# Recognition of ribosomal protein uS17 by an antibody Fv

The target was uS17, an RNA-binding protein of the small ribosomal subunit. The site combined a face of β-strands with neighbouring loops and the N-terminal segment.

Target sequence: MSDKIRTLQGRVTSNKMDKTITVAIERQVKHPIYGKYIKRTTKIHAHDEANQCNEGDVVAIRECRPLSKTKSWTLVEVVSKA

Starting Fv: VH: QVQLQESGPGLVKPSETLSLTCTVSGFSVSGYEWHWVRQAPGKGLEWLGVIINGIHVDYNTPFTSRLTISVDTSKNQFSLKLSSVTAADTAVYYCARALLDAFEHWGQGTLVTVSS VL: EIVLTQSPDFQSVTPKEKVTITCRASQSVDDYLHWYQQKPDQSPKLLIKHASTLASGIPSRFSGSGSGTDFTLTINSLEAEDAATYYCQQSDSYPLTFGQGTKLEIK

Co-folded model of the target and the binder:
Amino acid sequence: MSDKIRTLQGRVTSNKMDKTITVAIERQVKHPIYGKYIKRTTKIHAHDEANQCNEGDVVAIRECRPLSKTKSWTLVEVVSKA
Amino acid sequence: QVQLQESGPGLVKPSETLSLTCTVSGFSVSGYEWHWVRQAPGKGLEWLGVIINGIHVDYNTPFTSRLTISVDTSKNQFSLKLSSVTAADTAVYYCARALLDAFEHWGQGTLVTVSS
Amino acid sequence: EIVLTQSPDFQSVTPKEKVTITCRASQSVDDYLHWYQQKPDQSPKLLIKHASTLASGIPSRFSGSGSGTDFTLTINSLEAEDAATYYCQQSDSYPLTFGQGTKLEIK
């Protein structure tokens, strides 16, 4: 059975923890009452083994087997630097 | 500019471990996606596995019990170890870098022959 | 595992003609389908990424189309240097898989 590759893009909001970045993922969801689209932001912890990311960087992250209870995503690319 | 080069023994005896190293220049091996792909003589391309961000691995199903992909950050290298080899493992082995799994950079390839 | 089936396996082609190679996926891969060219004794070279995006440095006579399960690589006005084996590859799901290859020869 194939294992779907899940990749998200977002902006680094924190790199203060060792080998860990916090990435803000913005998406549009349909408002349940108004029916128009609104922006929602989810923050995800991702692994940055080389500590290469800075706040404001746009990154791609990929879901992987959990490294810890709170970290199941890993950095795959720095798309643009702040 | 990214450059990849495979190195290792060209001849391996059956039942032993095939060991190859890919030397990376231009990028840290601790980031990004680093893949191994092989091609048996006269055959098509076969994906073996990936190491992502230096620690996350995924292996093609037939190789899950025999394959190890790892990094050596001090030498900026990643490596392949394939245990218990047979003649079916004779192939040209490529290391490659993917951007969102499109293989944009390839090493030159190294032929490994499994023979007694 | 997603199986990629290319057609044809082999084609002998006259220069300056249009060539079409197809790749069919066993399930949808959206646009996560890439094309490579491999000449004898050389590493594969990326031609098309994400179904239709031409890779850097690739001549405009190459193009790709399709989404989901049916994909096409087109070489508009074949040149002698295009004699090679062509592979499709999907990156929708692990394991990453390649088509069996299409060998083009010049008549």
């Amino acid at each position: 059975m194939s294992d779907k590759i899940r990749t998200l893009q977002g902006r680094v909001t924190s790199n203060k923890m060792d080998k860990t970045i916090t990435v803000a993922i913005e998406r549009q969801v349909k408002h349940p009452i108004y029916g128009k689209y609104i922006k929602r932001t989810t923050k995800i912890h991702a692994h940055d083994e080389a500590n290469q990311c800075n706040e404001g960087d746009v990154v791609a992250i990929r879901e992987c087997r959990p490294l810890s209870k709170t970290k199941s995503w890993t950095l795959v690319e720095v798309v643009s630097k702040a | 500019q990214v450059q990849l080069q495979e190195s290792g023994p060209g001849l391996v005896k059956p039942s032993e471990t095939l060991s190859l190293t890919c030397t990376v220049s231009g990028f840290s091996v601790s980031g990004y996606e680093w893949h191994w792909v092989r091609q048996a003589p006269g055959k098509g391309l076969e994906w073996l596995g990936v190491i992502i961000n230096g620690i996350h691995v995924d292996y093609n199903t037939p190789f899950t019990s025999r394959l190890t992909i790892s990094v050596d950050t001090s030498k900026n290298q990643f490596s392949l170890k394939l245990s218990s080899v047979t003649a079916a493992d004779t192939a040209v082995y490529y290391c490659a870098r993917a951007l969102l799994d499109a293989f944009e950079h390839w090493g030159q390839g190294t032929l490994v022959t499994v023979s007694s | 595992e997603i199986v990629l089936t290319q057609s044809p396996d082999f084609q002998s082609v006259t220069p300056k003609e249009k060539v079409t190679i197809t790749c069919r996926a066993s399930q949808s891969v959206d646009d996560y389908l890439h094309w490579y060219q491999q000449k004898p004794d050389q590493s594969p070279k990326l031609l098309i990424k994400h179904a239709s995006t031409l890779a850097s440095g690739i001549p405009s006579r190459f193009s790709g189309s399709g989404s989901g399960t049916d994909f096409t690589l087109t070489i508009n006005s074949l040149e002698a240097e295009d004699a090679a084996t062509y592979y499709c590859q999907q990156s929708d799901s692990y394991p990453l898989t390649f088509g069996q290859g299409t060998k083009l020869e010049i008549k």

On the target, the strands presented H47, R62 and the stretch from T74 to E77, while the loops supplied S2 to I5, D48 to A50, Q52 and C64. Below, antibody residues carry the label VH or VL, and unlabelled residues belong to the target. Numbering is sequential along each chain and follows no antibody scheme.

All structures and effects were computed, not measured, with each effect resting on a structure prediction model's score for the interface. Every candidate was compared with the parent sequence, meaning the best design up to that point.

## CDR-L3 and CDR-H3 around target R62

The first candidate changed Y to S at VL position 94, in CDR-L3, and scored far below the parent sequence. The tyrosine had rested against target I5 and hydrogen-bonded to R62, while its backbone paired with that of D3. With serine, the complex could not be modelled reliably. So short a side chain probably could neither cover I5 nor carry its hydroxyl out to R62.

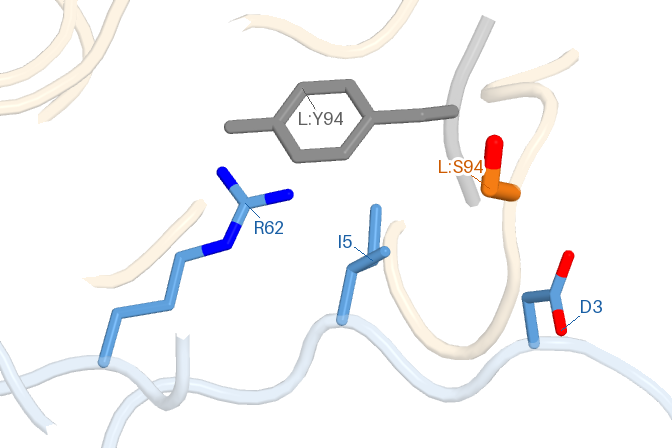
Y to S at VL position 94, with the old side chain in gray, the new one in orange, and target D3, I5 and R62 in blue. Throughout, dashed lines are the polar contacts of just the one model drawn; the description keeps to bonds found in a majority of the models.

Changing Y to D at VL position 94 was predicted to be deleterious. Aspartate offered no ring to lay against I5, and the binding arrangement became uncertain. Attraction to R62 might explain why the penalty was smaller than for serine, but no dependable contact supported that idea.

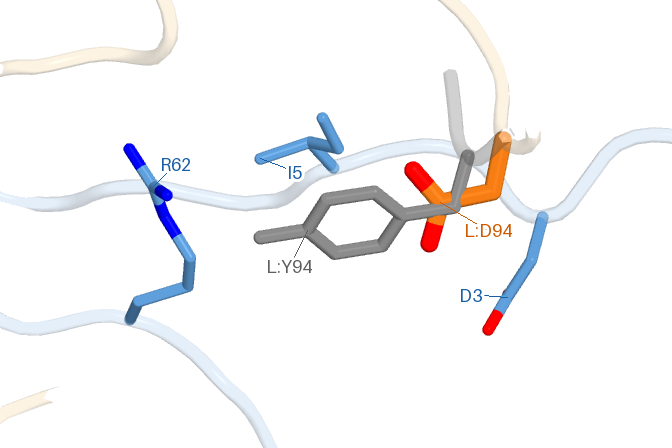
Y to D at VL position 94, superimposed on the parent's pose beside target D3, I5 and R62.

In CDR-H3, a swap of L to I at VH position 100 was inferior by the score. The leucine had only grazed target T7, R62 and E77, and the isoleucine variant had no well-defined placement. Such light contacts did not explain the loss, although branching closer to the backbone may have disturbed the loop.

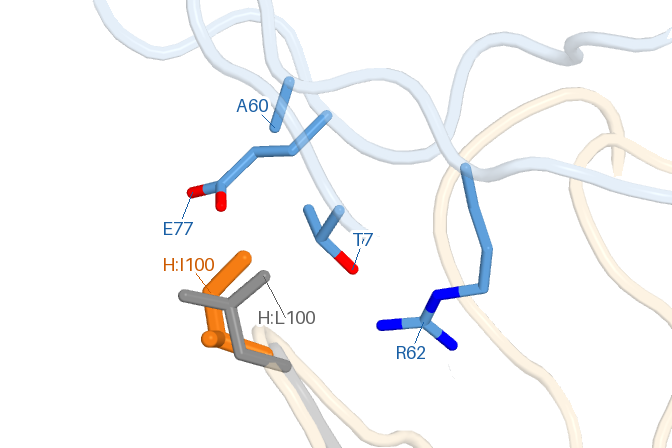
L to I at VH position 100, superimposed on the parent's pose near target T7, A60, R62 and E77.

The candidate with Y to A at VL position 94 fell far below the parent sequence. Alanine could in principle have kept the backbone bond to D3, yet no trustworthy complex emerged. This suggested that backbone pairing needed support from the side chain lying over I5.

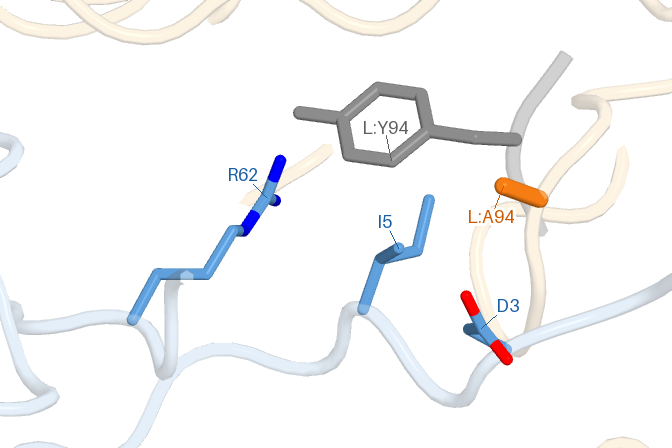
Y to A at VL position 94, shown with target D3, I5 and R62.

## CDR-H2 and the adjoining loops

Swapping I to Y at VH position 55, in CDR-H2, was predicted to be deleterious. Isoleucine had lain against target H47 and L67, whereas the tyrosine's contacts could not be established. A long, rigid ring may have been too bulky for that space.

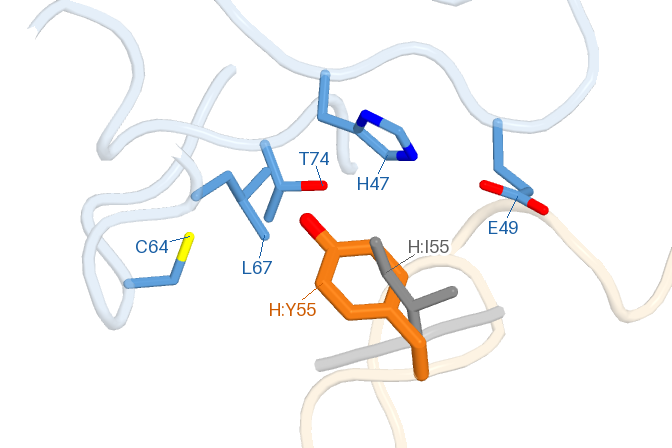
I to Y at VH position 55, among target H47, E49, C64, L67 and T74.

In the same loop, I to H at VH position 52 scored below the parent sequence. The isoleucine had made only glancing contact with R62, T74, L75 and V76, and the variant's position on the target was unresolved. A flat, polar ring possibly fitted poorly in place of an aliphatic group, but the contacts gave no clear cause.

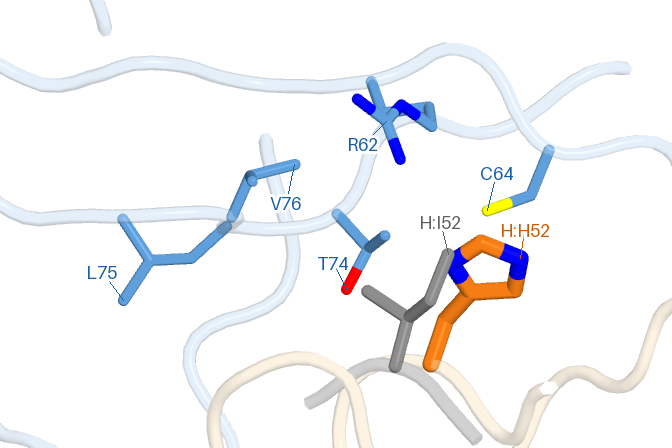
I to H at VH position 52, facing target R62, C64, T74, L75 and V76.

Back in CDR-L3, Y to L at VL position 94 was far inferior by the score. Leucine might have been expected to replace the tyrosine's nonpolar contact with I5, but it yielded no reliable structure. Small, acidic and aliphatic replacements had now all lost ground, which pointed to the reach and shape of the aromatic side chain more than to hydrophobicity alone.

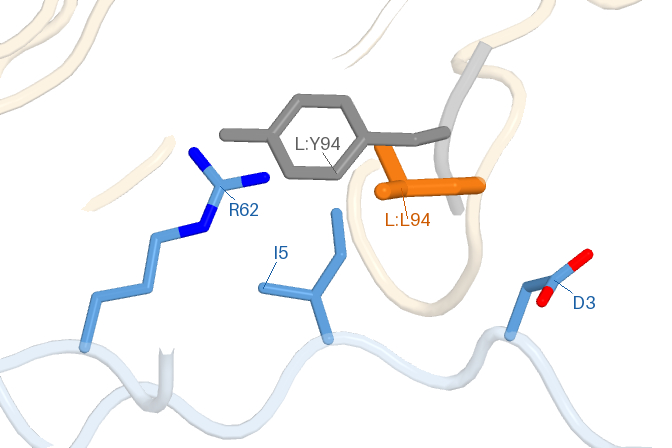
Y to L at VL position 94, next to target D3, I5 and R62.

A swap of L to N at VH position 99, in CDR-H3, was predicted to be strongly deleterious. Leucine had leaned on target E77, and with asparagine the model could not settle the Fv in place. Glutamate has a nonpolar stem beneath its charge, which a leucine plausibly covered better than an amide of similar size.

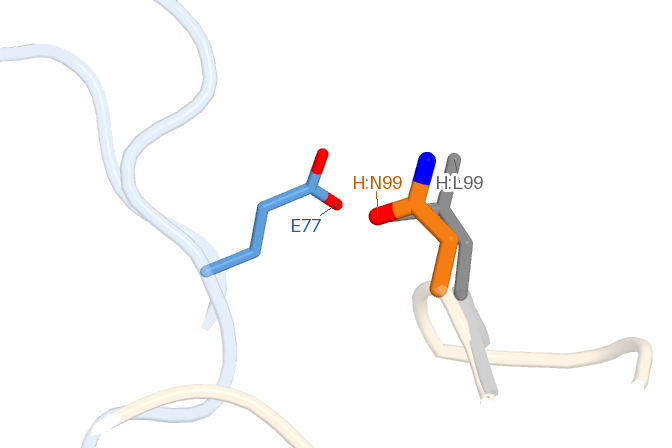
L to N at VH position 99, superimposed on the parent's pose beside target E77.

## CDR-H1 and CDR-H2 along the target's E49 loop

Changing S to H at VH position 30, in CDR-H1, was predicted to be neutral. Serine had scarcely reached target E49 and A50, whereas histidine lay against both and hydrogen-bonded to the A50 backbone. The added contacts brought no clear advantage, perhaps because they were offset by the cost of displacing water, and the swap was not retained.

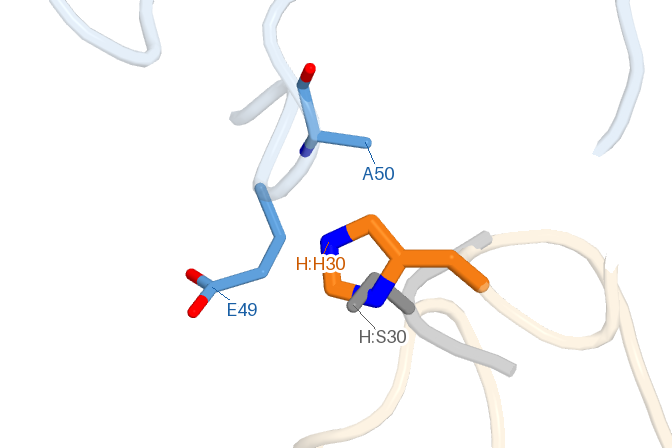
S to H at VH position 30, alongside target E49 and A50.

The candidate carrying N to K at VH position 53, in CDR-H2, scored far below the parent sequence. Asparagine had linked two target strands through hydrogen bonds to the H47 backbone and to T74. The lysine variant gave no credible arrangement. An amide can both donate and accept hydrogen bonds, and a longer, charged side chain that only donates probably could not reproduce this bridge.

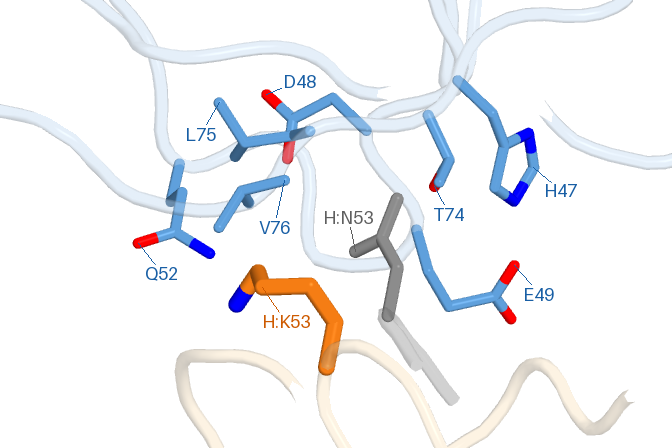
N to K at VH position 53, with target H47, D48, E49, Q52 and T74 to V76.

With Y to W at VH position 32, in CDR-H1, the design was inferior by the score. The tyrosine had sat against E77, but where the tryptophan would lie remained unclear. Its larger ring may have crowded this part of the strand.

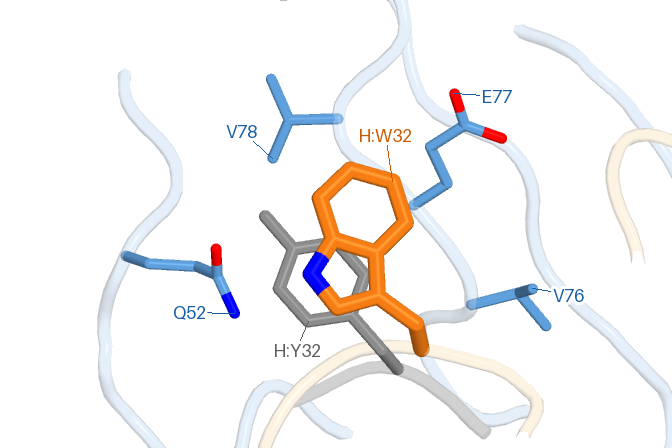
Y to W at VH position 32, near target Q52, V76, E77 and V78.

A swap of S to R at VH position 30 scored about level with the parent sequence. Arginine turned serine's faint contact with A50 into a fuller one but formed no salt bridge with E49. Elsewhere, VH E33 lost contact with V76, and VL S93 with S2. The position appeared tolerant, and serine stayed.

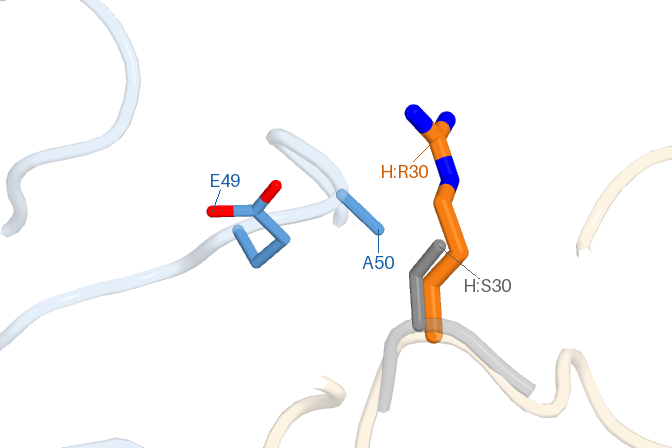
S to R at VH position 30, beside target E49 and A50.

The predicted effect of I to V at VH position 55 was neutral. Valine gave up isoleucine's contacts with H47 and L67 and settled against E49 instead. Taken with the tyrosine result, this suggested a position suited to compact, branched side chains. The parent sequence was still the starting Fv.

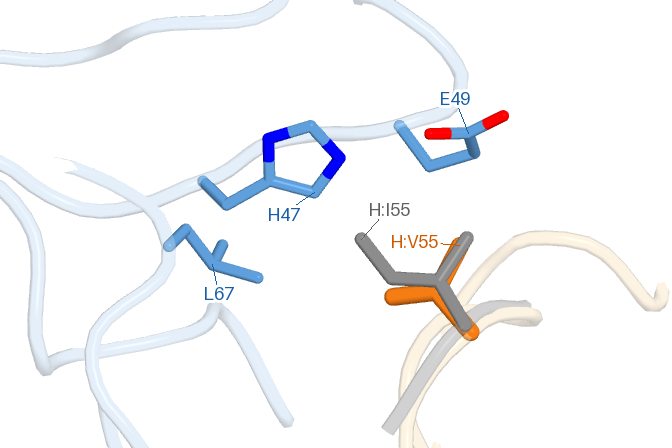
I to V at VH position 55, with target H47, E49 and L67.

## The VH loops facing target R62, E77 and E49

Changing D to L at VH position 101, in CDR-H3, was predicted to be beneficial. Aspartate had formed a salt bridge with R62, whereas leucine nestled against both R62 and I5. VH I52 gained contact with T74, while VH E33 lost its contact with V76 and VL Y94 its hydrogen bond to R62.

Because VH E33 already provided a counter-charge for R62, another acid may have been worth less than nonpolar cover for I5 and the arginine's stem. The result also implied that the bond from VL Y94 to R62 was dispensable, at least in this setting. The candidate became the parent sequence.

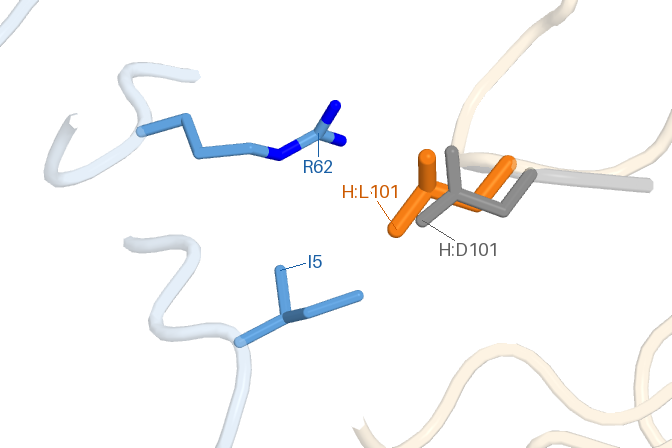
D to L at VH position 101, shown with target I5 and R62.

On that background, Y to H at VH position 32 scored above the parent sequence. The tyrosine had by then been hydrogen-bonded to Q52 as well as resting on E77, and histidine made a hydrogen bond to E77 instead. VH E33 regained V76 and VH H56 gained a hydrogen bond to T74, although VH I52 drew away from T74. A smaller ring able to donate to the carboxylate seemed to fit better, in keeping with the penalty for tryptophan. The swap was carried forward.

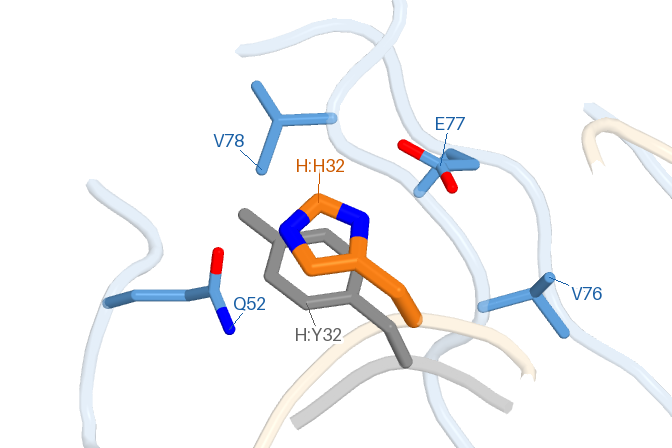
Y to H at VH position 32, facing target Q52, V76, E77 and V78.

The candidate with G to I at VH position 54, in CDR-H2, was superior by the score. Glycine had made no lasting contact with the target, while isoleucine reached E49. In addition, VH N53 gained a hydrogen bond to the E49 backbone, VH I52 met R62, and the backbone of VH S30 bonded to Q52. Besides adding surface, the branched residue may have stiffened the loop and helped position its neighbours. This swap also entered the parent sequence.

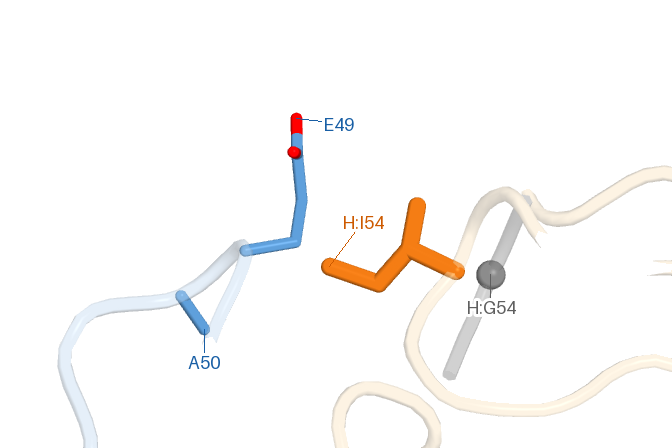
G to I at VH position 54, next to target E49 and A50.

## CDR-L3 at the target's N-terminus

Swapping S to Y at VL position 93 was predicted to be neutral. Serine had contacted S2, and tyrosine spread across S2, D3 and K4. Chain ends are often mobile, so covering more of this one may have earned little. The swap was not adopted.

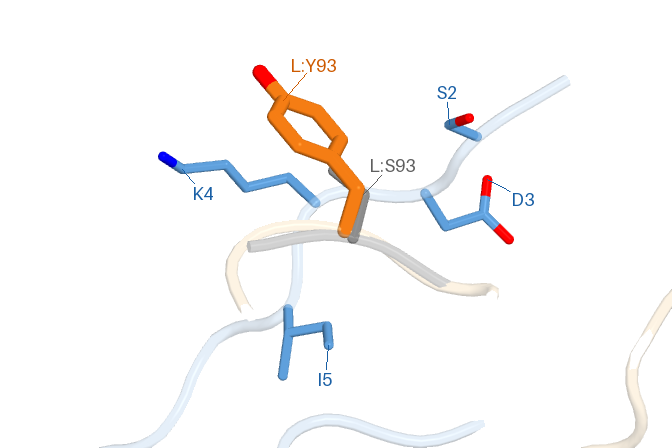
S to Y at VL position 93, along target S2, D3, K4 and I5.

## The assembled interface

The best design combined D to L at VH position 101, Y to H at VH position 32 and G to I at VH position 54, with VL unchanged. It scored far above the starting Fv, and its interface was predicted with confidence.

Final Fv: VH: QVQLQESGPGLVKPSETLSLTCTVSGFSVSGHEWHWVRQAPGKGLEWLGVIINIIHVDYNTPFTSRLTISVDTSKNQFSLKLSSVTAADTAVYYCARALLLAFEHWGQGTLVTVSS VL: EIVLTQSPDFQSVTPKEKVTITCRASQSVDDYLHWYQQKPDQSPKLLIKHASTLASGIPSRFSGSGSGTDFTLTINSLEAEDAATYYCQQSDSYPLTFGQGTKLEIK

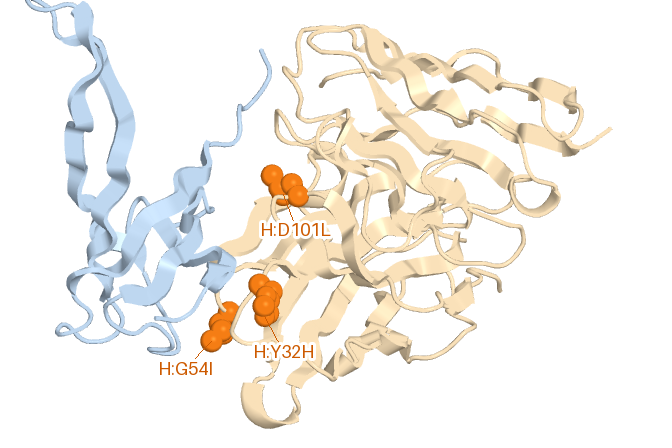
The whole final complex, with the target in pale blue, the Fv in pale orange and the side chains that differ from the start as orange spheres.

At the target's N-terminus, the predictions favored tyrosine at VL position 94, covering I5 and pairing its backbone with D3. Around R62, they favored a mixture of charge and nonpolar cover, with VH E33 supplying the salt bridge and VH I52 and VH L101 lying alongside. VL D30 and VL D92 formed salt bridges with K4, though neither they nor VH E33 were varied.

For E77, the preferred partners were a compact hydrogen-bonding ring at VH position 32 and leucine at VH position 99, joined in the final model by a salt bridge from VH R97. Across H47, E49 and T74, the predictions favored asparagine at VH position 53 for its hydrogen bonds, followed by branched aliphatic residues at VH positions 54 and 55.

The predictions disfavored removing the ring of VL Y94, enlarging VH position 32 to tryptophan or VH position 55 to tyrosine, and putting lysine at VH position 53. They also weighed against the polar replacements tried at VH positions 52 and 99, and against isoleucine at VH position 100. Larger side chains at VH position 30 and VL position 93 added local contacts without a predicted gain in binding.